# Mutating an antibody against a Hexamita inflata calcium-binding domain

The target is a calcium-binding domain from Hexamita inflata: MPKYSIEQFENMFKEADVNKDHKISLPEIISYLLSKSMKVNEDRTKKYFAMFDKDQSQYLDIKEWVRLMEVLYGDE

The starting antibody Fv, with each chain numbered sequentially: VH: QVQLQESGPGLVKPSQTLSLTCSFSGFSLSNSDVAVGWIRQPSGKGLEWLAHIYHDDRTNYNPSLKSRLTISKDTSKNQVSLKITSVTAADTAVYFCARLETPLKIFDSWGQGTLVTVSS VL: DIQMTQSTSSLSASVGDRVTITCRASQSAGERVNWYQQKPGKAVKLLIYWADFLASGVPSRFSGSGSGTDYTLTISSLQQEDFATYFCQQRQGSVRTFGQGTKLEIK

Structure prediction before any mutation:
């Protein structure tokens, strides 16, 4: 069983999106993950943030967030 | 530059153990972002994932075959091995090894495959 | 386990055609779907991952789409080198399952 469900990652996005603008920046992601006492590899997070930020807007929407979270914390 | 190559016995008799070796270059299993796995294809059929092994010896096995599979690695030799016990004709297939890019969880580089026939 | 069904086992097309290959999951696959290309005697090649990301070095004529249970691979203008067998593959946890393949043949 995966440790996190897609729904759990979606709920985490909603919690992290304090401004309710439906997007999240890399600094906000790192700050949120640290606030949840999650193990953060900043170089890996930066690399895959850039990959999933297809339009180079410097923000991820909820769908791009879920893919990033699956890369970083998805169970195998 | 990444290359993987399978080697195997070609022919195995029923009830014996099938042993396969994947030799690779262009990456190392000391890297936590890669793993190596095995996928097979019976003649005229689809692909079936078998197992993969990570840098730290964690393993995952196809649940339907787990009791017969053992995967292992030798990091210094850039090799990964698979054993399948108690083989039958159903194990006749082309066997591929492939690199698993672990963050994206994708098989991003494959060998050319090696045919193993199980026959009396 | 999620089963992947490619309802078309073979497909005939000509160079220049737009080709669409479909794959259906038995339950939602969460966009954890990849597409692979296989030619006889050759290493299998990753084309598309996570439903719609193009793998490194793959020509832009290849694209993927889909969500939930329905996924597609599209080749916008078929080239001679694209005649091959195409497999979809999903992942649930560590378990990977493949569709049975769709062989794309020259018309």

Every structure and every change in binding described here comes from computation, not measurement.

## H:N60→Y and H:K105→Y

Heavy-chain and light-chain residues carry H: and L:, and target residues have no prefix. H:N60 only grazes E76, while H:K105 rests against E76 and hydrogen-bonds to the E70 backbone. What happens if both become tyrosine?

The pair is predicted to be neutral, so the starting design remains the reference, the best design so far. H:Y60 still grazes E76, and H:Y105 keeps the packing but loses the hydrogen bond. New packing elsewhere may offset lost contacts with R44 and Y48.

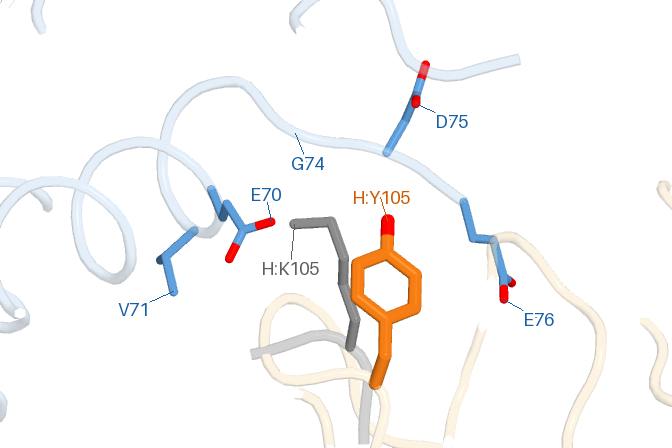
H:K105→Y, with the old side chain gray, the new one orange, and target residues E70, V71, G74, D75 and E76 blue. In every panel, a dashed line is a polar contact in that particular model; the text goes by what most predictions agree on, which may be fewer bonds.

## L:S94→E

L:S94, in CDR-L3, lies against E76. How does glutamate fare here?

Predicted binding is weaker, and the mutation is dropped. The mutant cannot be placed reliably on the target, so repulsion from the acidic E76 is only a plausible guess.

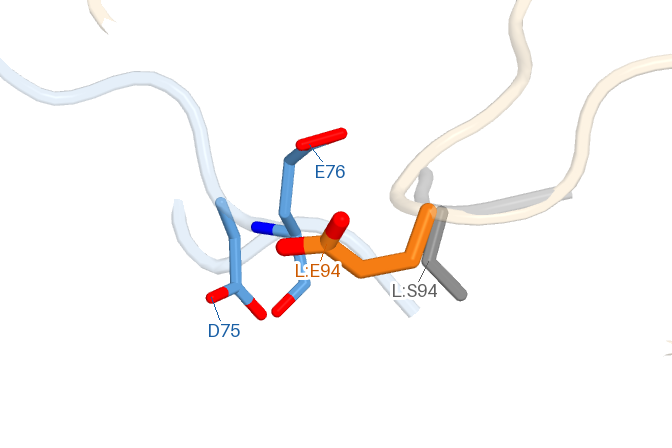
L:S94→E laid onto the reference pose, beside target D75 and E76.

## H:K105→R

What if H:K105, which contacts E76 and the E70 backbone, keeps its charge as arginine?

The modelled interaction is essentially unchanged, and lysine stays. Arginine hydrogen-bonds to the backbones of E70, G74 and D75 and forms a salt bridge with E76. However, L:R91 loses its bridge to E70, which may cancel the gain.

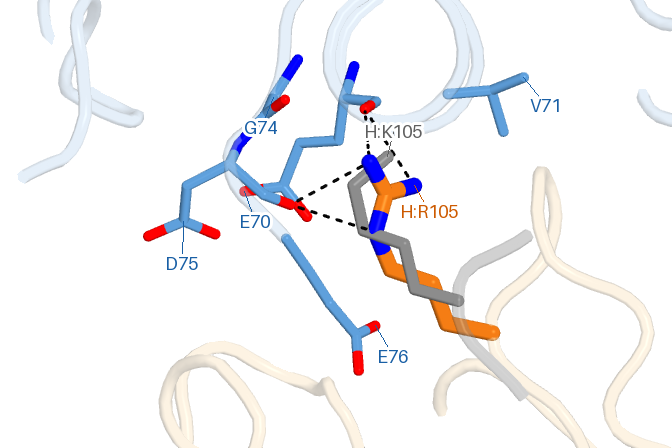
H:K105→R among target E70, V71, G74, D75 and E76.

## L:R32→H

L:R32, in CDR-L1, touches I6 and forms a salt bridge with E70. What does the shorter histidine do?

This mutation is predicted to be neutral and is not kept. Histidine hydrogen-bonds to E70, and L:W50 gains contact with V71, perhaps compensating for the salt bridges that E70 loses with L:R32 and L:R91.

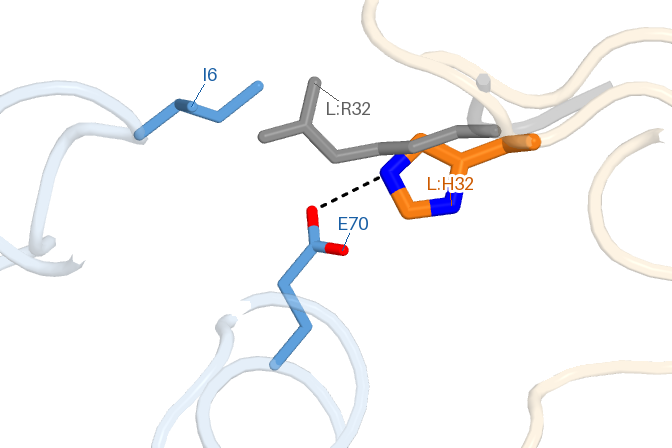
L:R32→H with target I6 and E70.

## L:F53→I

The ring of L:F53, in CDR-L2, sits against F52, K54 and R67. Does exchanging it for isoleucine matter?

Predicted binding stays about level, and the reference stands. Isoleucine retains only F52, which L:W50 now also reaches. The ring appears dispensable.

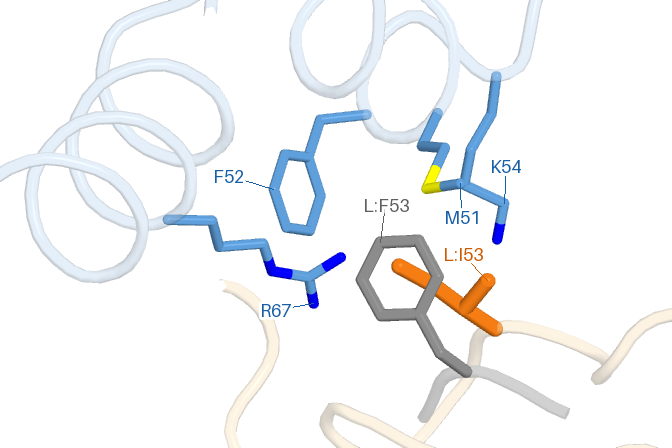
L:F53→I near target M51, F52, K54 and R67.

## L:E31→Q

L:E31, in CDR-L1, forms a salt bridge with K63. What follows when glutamine removes the charge?

The modelled interface neither improves nor deteriorates appreciably, so glutamate stays. Glutamine hydrogen-bonds to R67 instead, apparently an even trade of polar contacts.

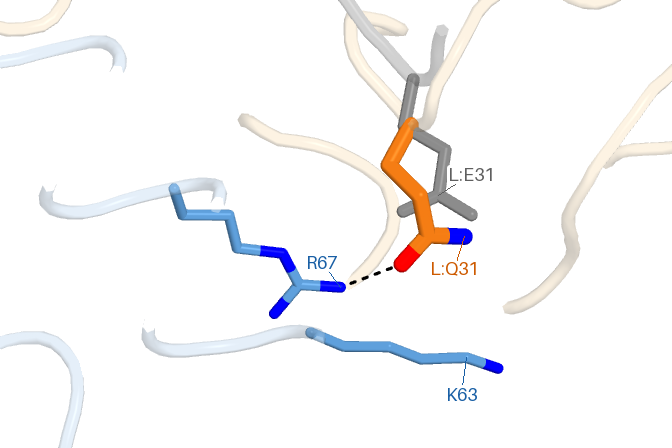
L:E31→Q with target K63 and R67.

## H:P103→N and L:S94→D

H:P103, in CDR-H3, leans on Y48, and L:S94 on E76. What comes of asparagine at the first and aspartate at the second?

Together they are predicted to be neutral, and neither is retained. H:N103 keeps the packing and hydrogen-bonds to R44 and Y48, while H:D33 and H:E101 lose their respective bonds to those residues. L:D94 puts a negative charge near E76. Gains may be masking repulsion, but the pair cannot settle that.

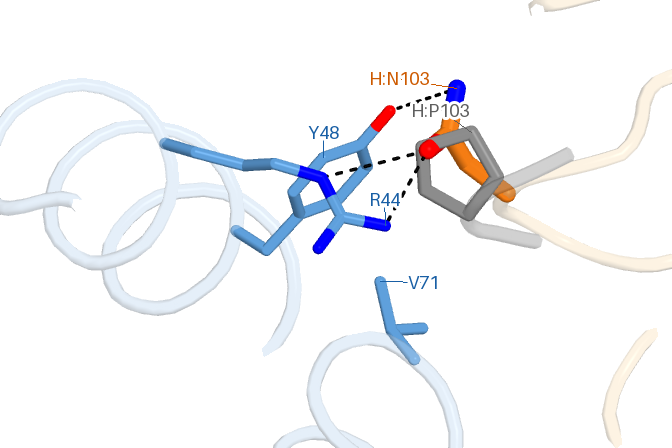
H:P103→N beside target R44, Y48 and V71.

## H:K105→M

Methionine resembles lysine in length but lacks its charged tip. How does it serve at H:K105, against E76 and the E70 backbone?

The modelled interaction gets weaker, so lysine remains. Methionine still touches E76, but the backbone hydrogen bond goes, as does the contact between L:S94 and E76. Losing the charge and hydrogen bond is probably not the whole explanation, since tyrosine also lacks them and is tolerated alongside H:N60→Y.

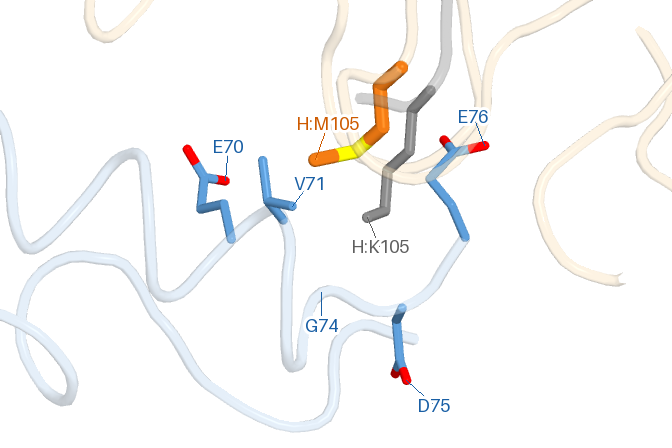
H:K105→M among target E70, V71, G74, D75 and E76.

## L:R91→N

L:R91, in CDR-L3, pairs its charge with E70. What does shortening it to asparagine bring?

There is little change in predicted binding, and arginine is kept. Asparagine finds no lasting partner, and neighbouring contacts with E70 and E76 disappear. CDR-H3 may compensate, as H:E101 gains a salt bridge with K47 and packing against Y48, and H:L104 reaches F52.

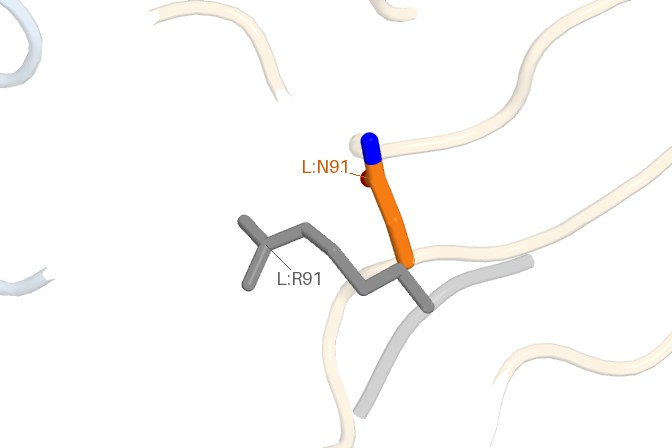
L:R91→N with the reference binder laid onto the mutant's pose, and no target residue near enough to draw.

## H:P103→Y and L:S94→G

Return to H:P103 on Y48 and L:S94 on E76. What if the first grows to tyrosine and the second shrinks to glycine?

The pair is predicted to boost binding, and this mutant becomes the reference. H:Y103 hydrogen-bonds to R44 and lies against R44, Y48 and V71. L:G94 hardly meets E76, which now engages H:Y54, H:R58 and H:N60. The salt bridges from L:R96 to E76 and from L:E31 to K63 are lost.

Tyrosine plausibly covers more of the helical surface while glycine leaves E76 room to settle, but neither can be credited alone.

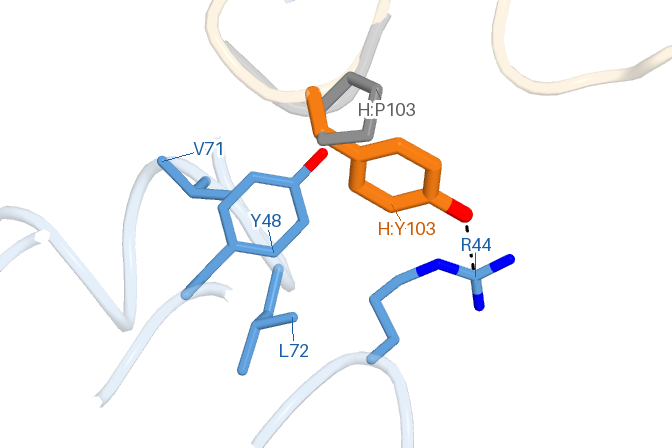
H:P103→Y with target R44, Y48, V71 and L72.

## H:Y54→R and L:W50→T

H:Y54, in CDR-H2, now rests on E76, and L:W50, in CDR-L2, covers R67 and E70. What results from replacing these aromatics with arginine and threonine?

The modelled interface deteriorates sharply, and both mutations are discarded. No trustworthy pose emerges to explain why. Losing tryptophan's broad surface is a reasonable suspect, but either mutation could be responsible.

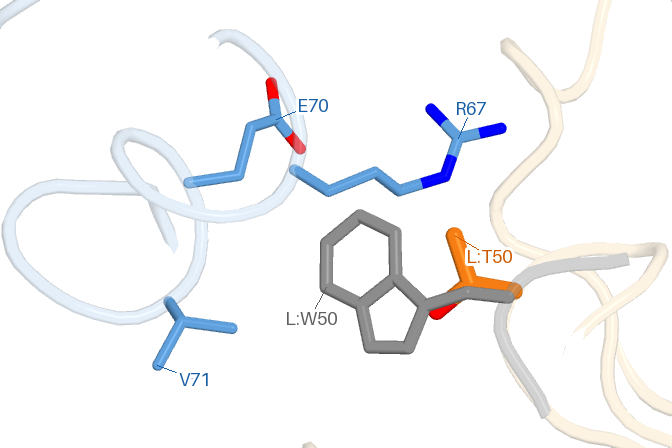
L:W50→T laid onto the reference pose, beside target R67, E70 and V71.

## L:E31→F

In the current reference, L:E31 lies along R67 and forms a salt bridge with it. How does phenylalanine compare?

Predicted binding is stronger, and L:F31 joins the reference. The ring lies against R67, L:W50 gains F52 and V71, and H:K105 hydrogen-bonds to the V71 backbone. Since glutamine is neutral in the starting design, added nonpolar surface is a likelier cause than charge removal alone.

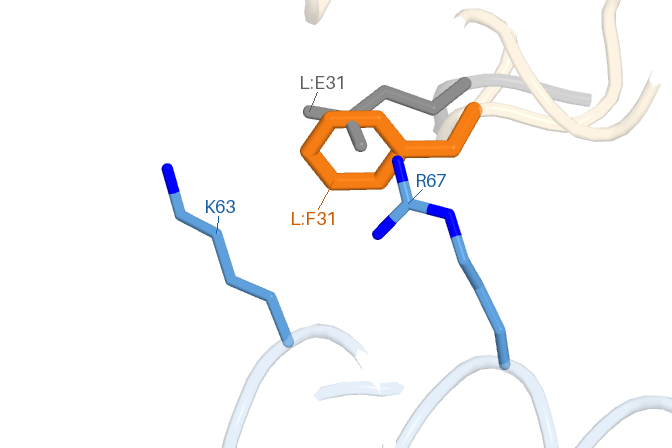
L:E31→F with target K63 and R67.

## H:E101→Y and L:R91→H

H:E101, in CDR-H3, hydrogen-bonds to Y48, while L:R91 now bridges to D75 and touches E76. What do tyrosine and histidine make of these positions?

They are predicted to diminish binding and are not carried forward. H:Y101 meets K47 instead of Y48, L:H91 has no stable contact, and other residues lose links to V71 and E76. A looser hold on the target's acidic tail may be responsible, though the earlier tolerance of L:R91→N cautions against blaming the lost arginine alone.

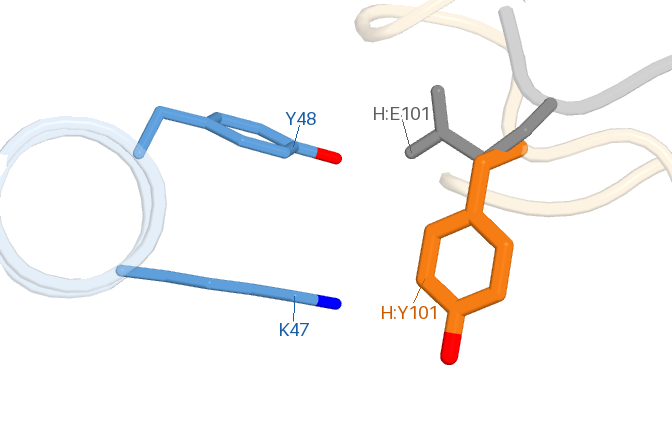
H:E101→Y beside target K47 and Y48.

## H:Y54→H and L:G30→R

H:Y54 sits against E76, and L:G30, in CDR-L1, just brushes I6. Where do histidine and arginine take the design?

The modelled interaction holds about steady, leaving the reference unchanged. L:R30 reaches P2, S5 and I6, hydrogen-bonds to the Y4 backbone and forms a salt bridge with E70. Meanwhile, H:H54 scarcely reaches E76, and bonds to V71, D75 and E76 vanish elsewhere, possibly offsetting the gains.

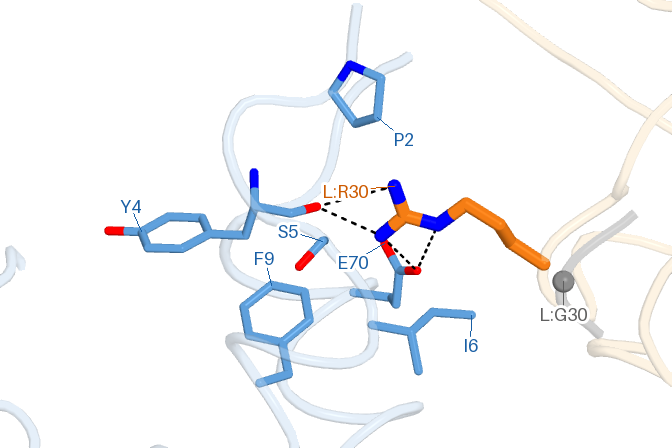
L:G30→R with target P2, Y4, S5, I6, F9 and E70.

## L:F53→N

L:F53 still contacts F52, K54 and R67. What about a small, polar asparagine?

The modelled interface improves, and the mutation is kept. Asparagine only skims those residues. L:D52 gains a salt bridge with K63, L:R91 gains one with E70, and H:K105 meets G74, while some heavy-chain contacts with R44, Y48 and F52 lapse. Removing the ring may let the antibody resettle, but the contacts give no clear explanation.

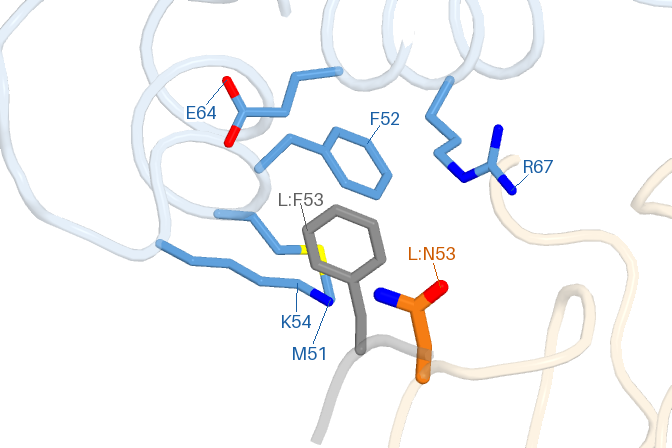
L:F53→N near target M51, F52, K54, E64 and R67.

## H:P103→Y, L:E31→F, L:F53→N and L:S94→G together

The best design carries these four mutations, and its predicted binding is far stronger than the starting antibody's, with a confidently modelled interface.

Its sequence: VH: QVQLQESGPGLVKPSQTLSLTCSFSGFSLSNSDVAVGWIRQPSGKGLEWLAHIYHDDRTNYNPSLKSRLTISKDTSKNQVSLKITSVTAADTAVYFCARLETYLKIFDSWGQGTLVTVSS VL: DIQMTQSTSSLSASVGDRVTITCRASQSAGFRVNWYQQKPGKAVKLLIYWADNLASGVPSRFSGSGSGTDYTLTISSLQQEDFATYFCQQRQGGVRTFGQGTKLEIK

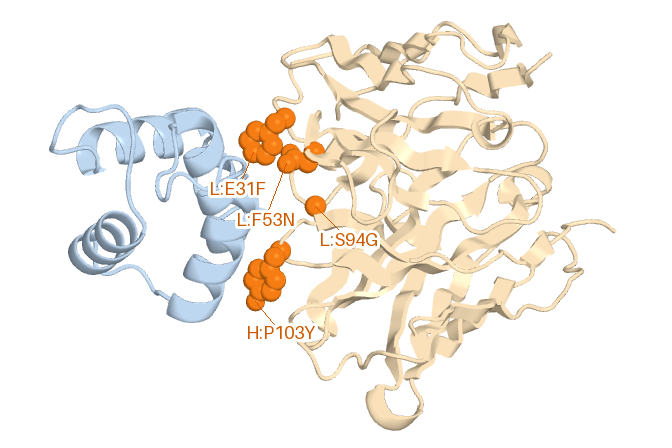
The final complex, with the target pale blue, the antibody pale orange, and side chains that differ from the start as orange spheres.

So what does this target want from a binder? On its helices, the predictions favor broad aromatic and nonpolar side chains: H:Y103 against R44, Y48 and V71; H:L104 against Y48 and M51; L:F31 against I6, V66, R67 and E70; and L:W50 against F52, R67, E70 and V71. Even charged target residues offer surface for a ring to cover.

Around E70 and the acidic D75–E76 tail, they favor positive charges and hydrogen-bond donors, supplied by L:R32, L:R91, L:R96, H:R58, H:N60 and H:K105, with H:Y54 resting on E76. They also favor a small polar residue at L:53 and, in combination with H:Y103, glycine at L:94.

The predictions argue against glutamate at L:94, methionine at H:105, the pairing of H:Y101 with L:H91, and above all trading H:Y54 and L:W50 together for arginine and threonine.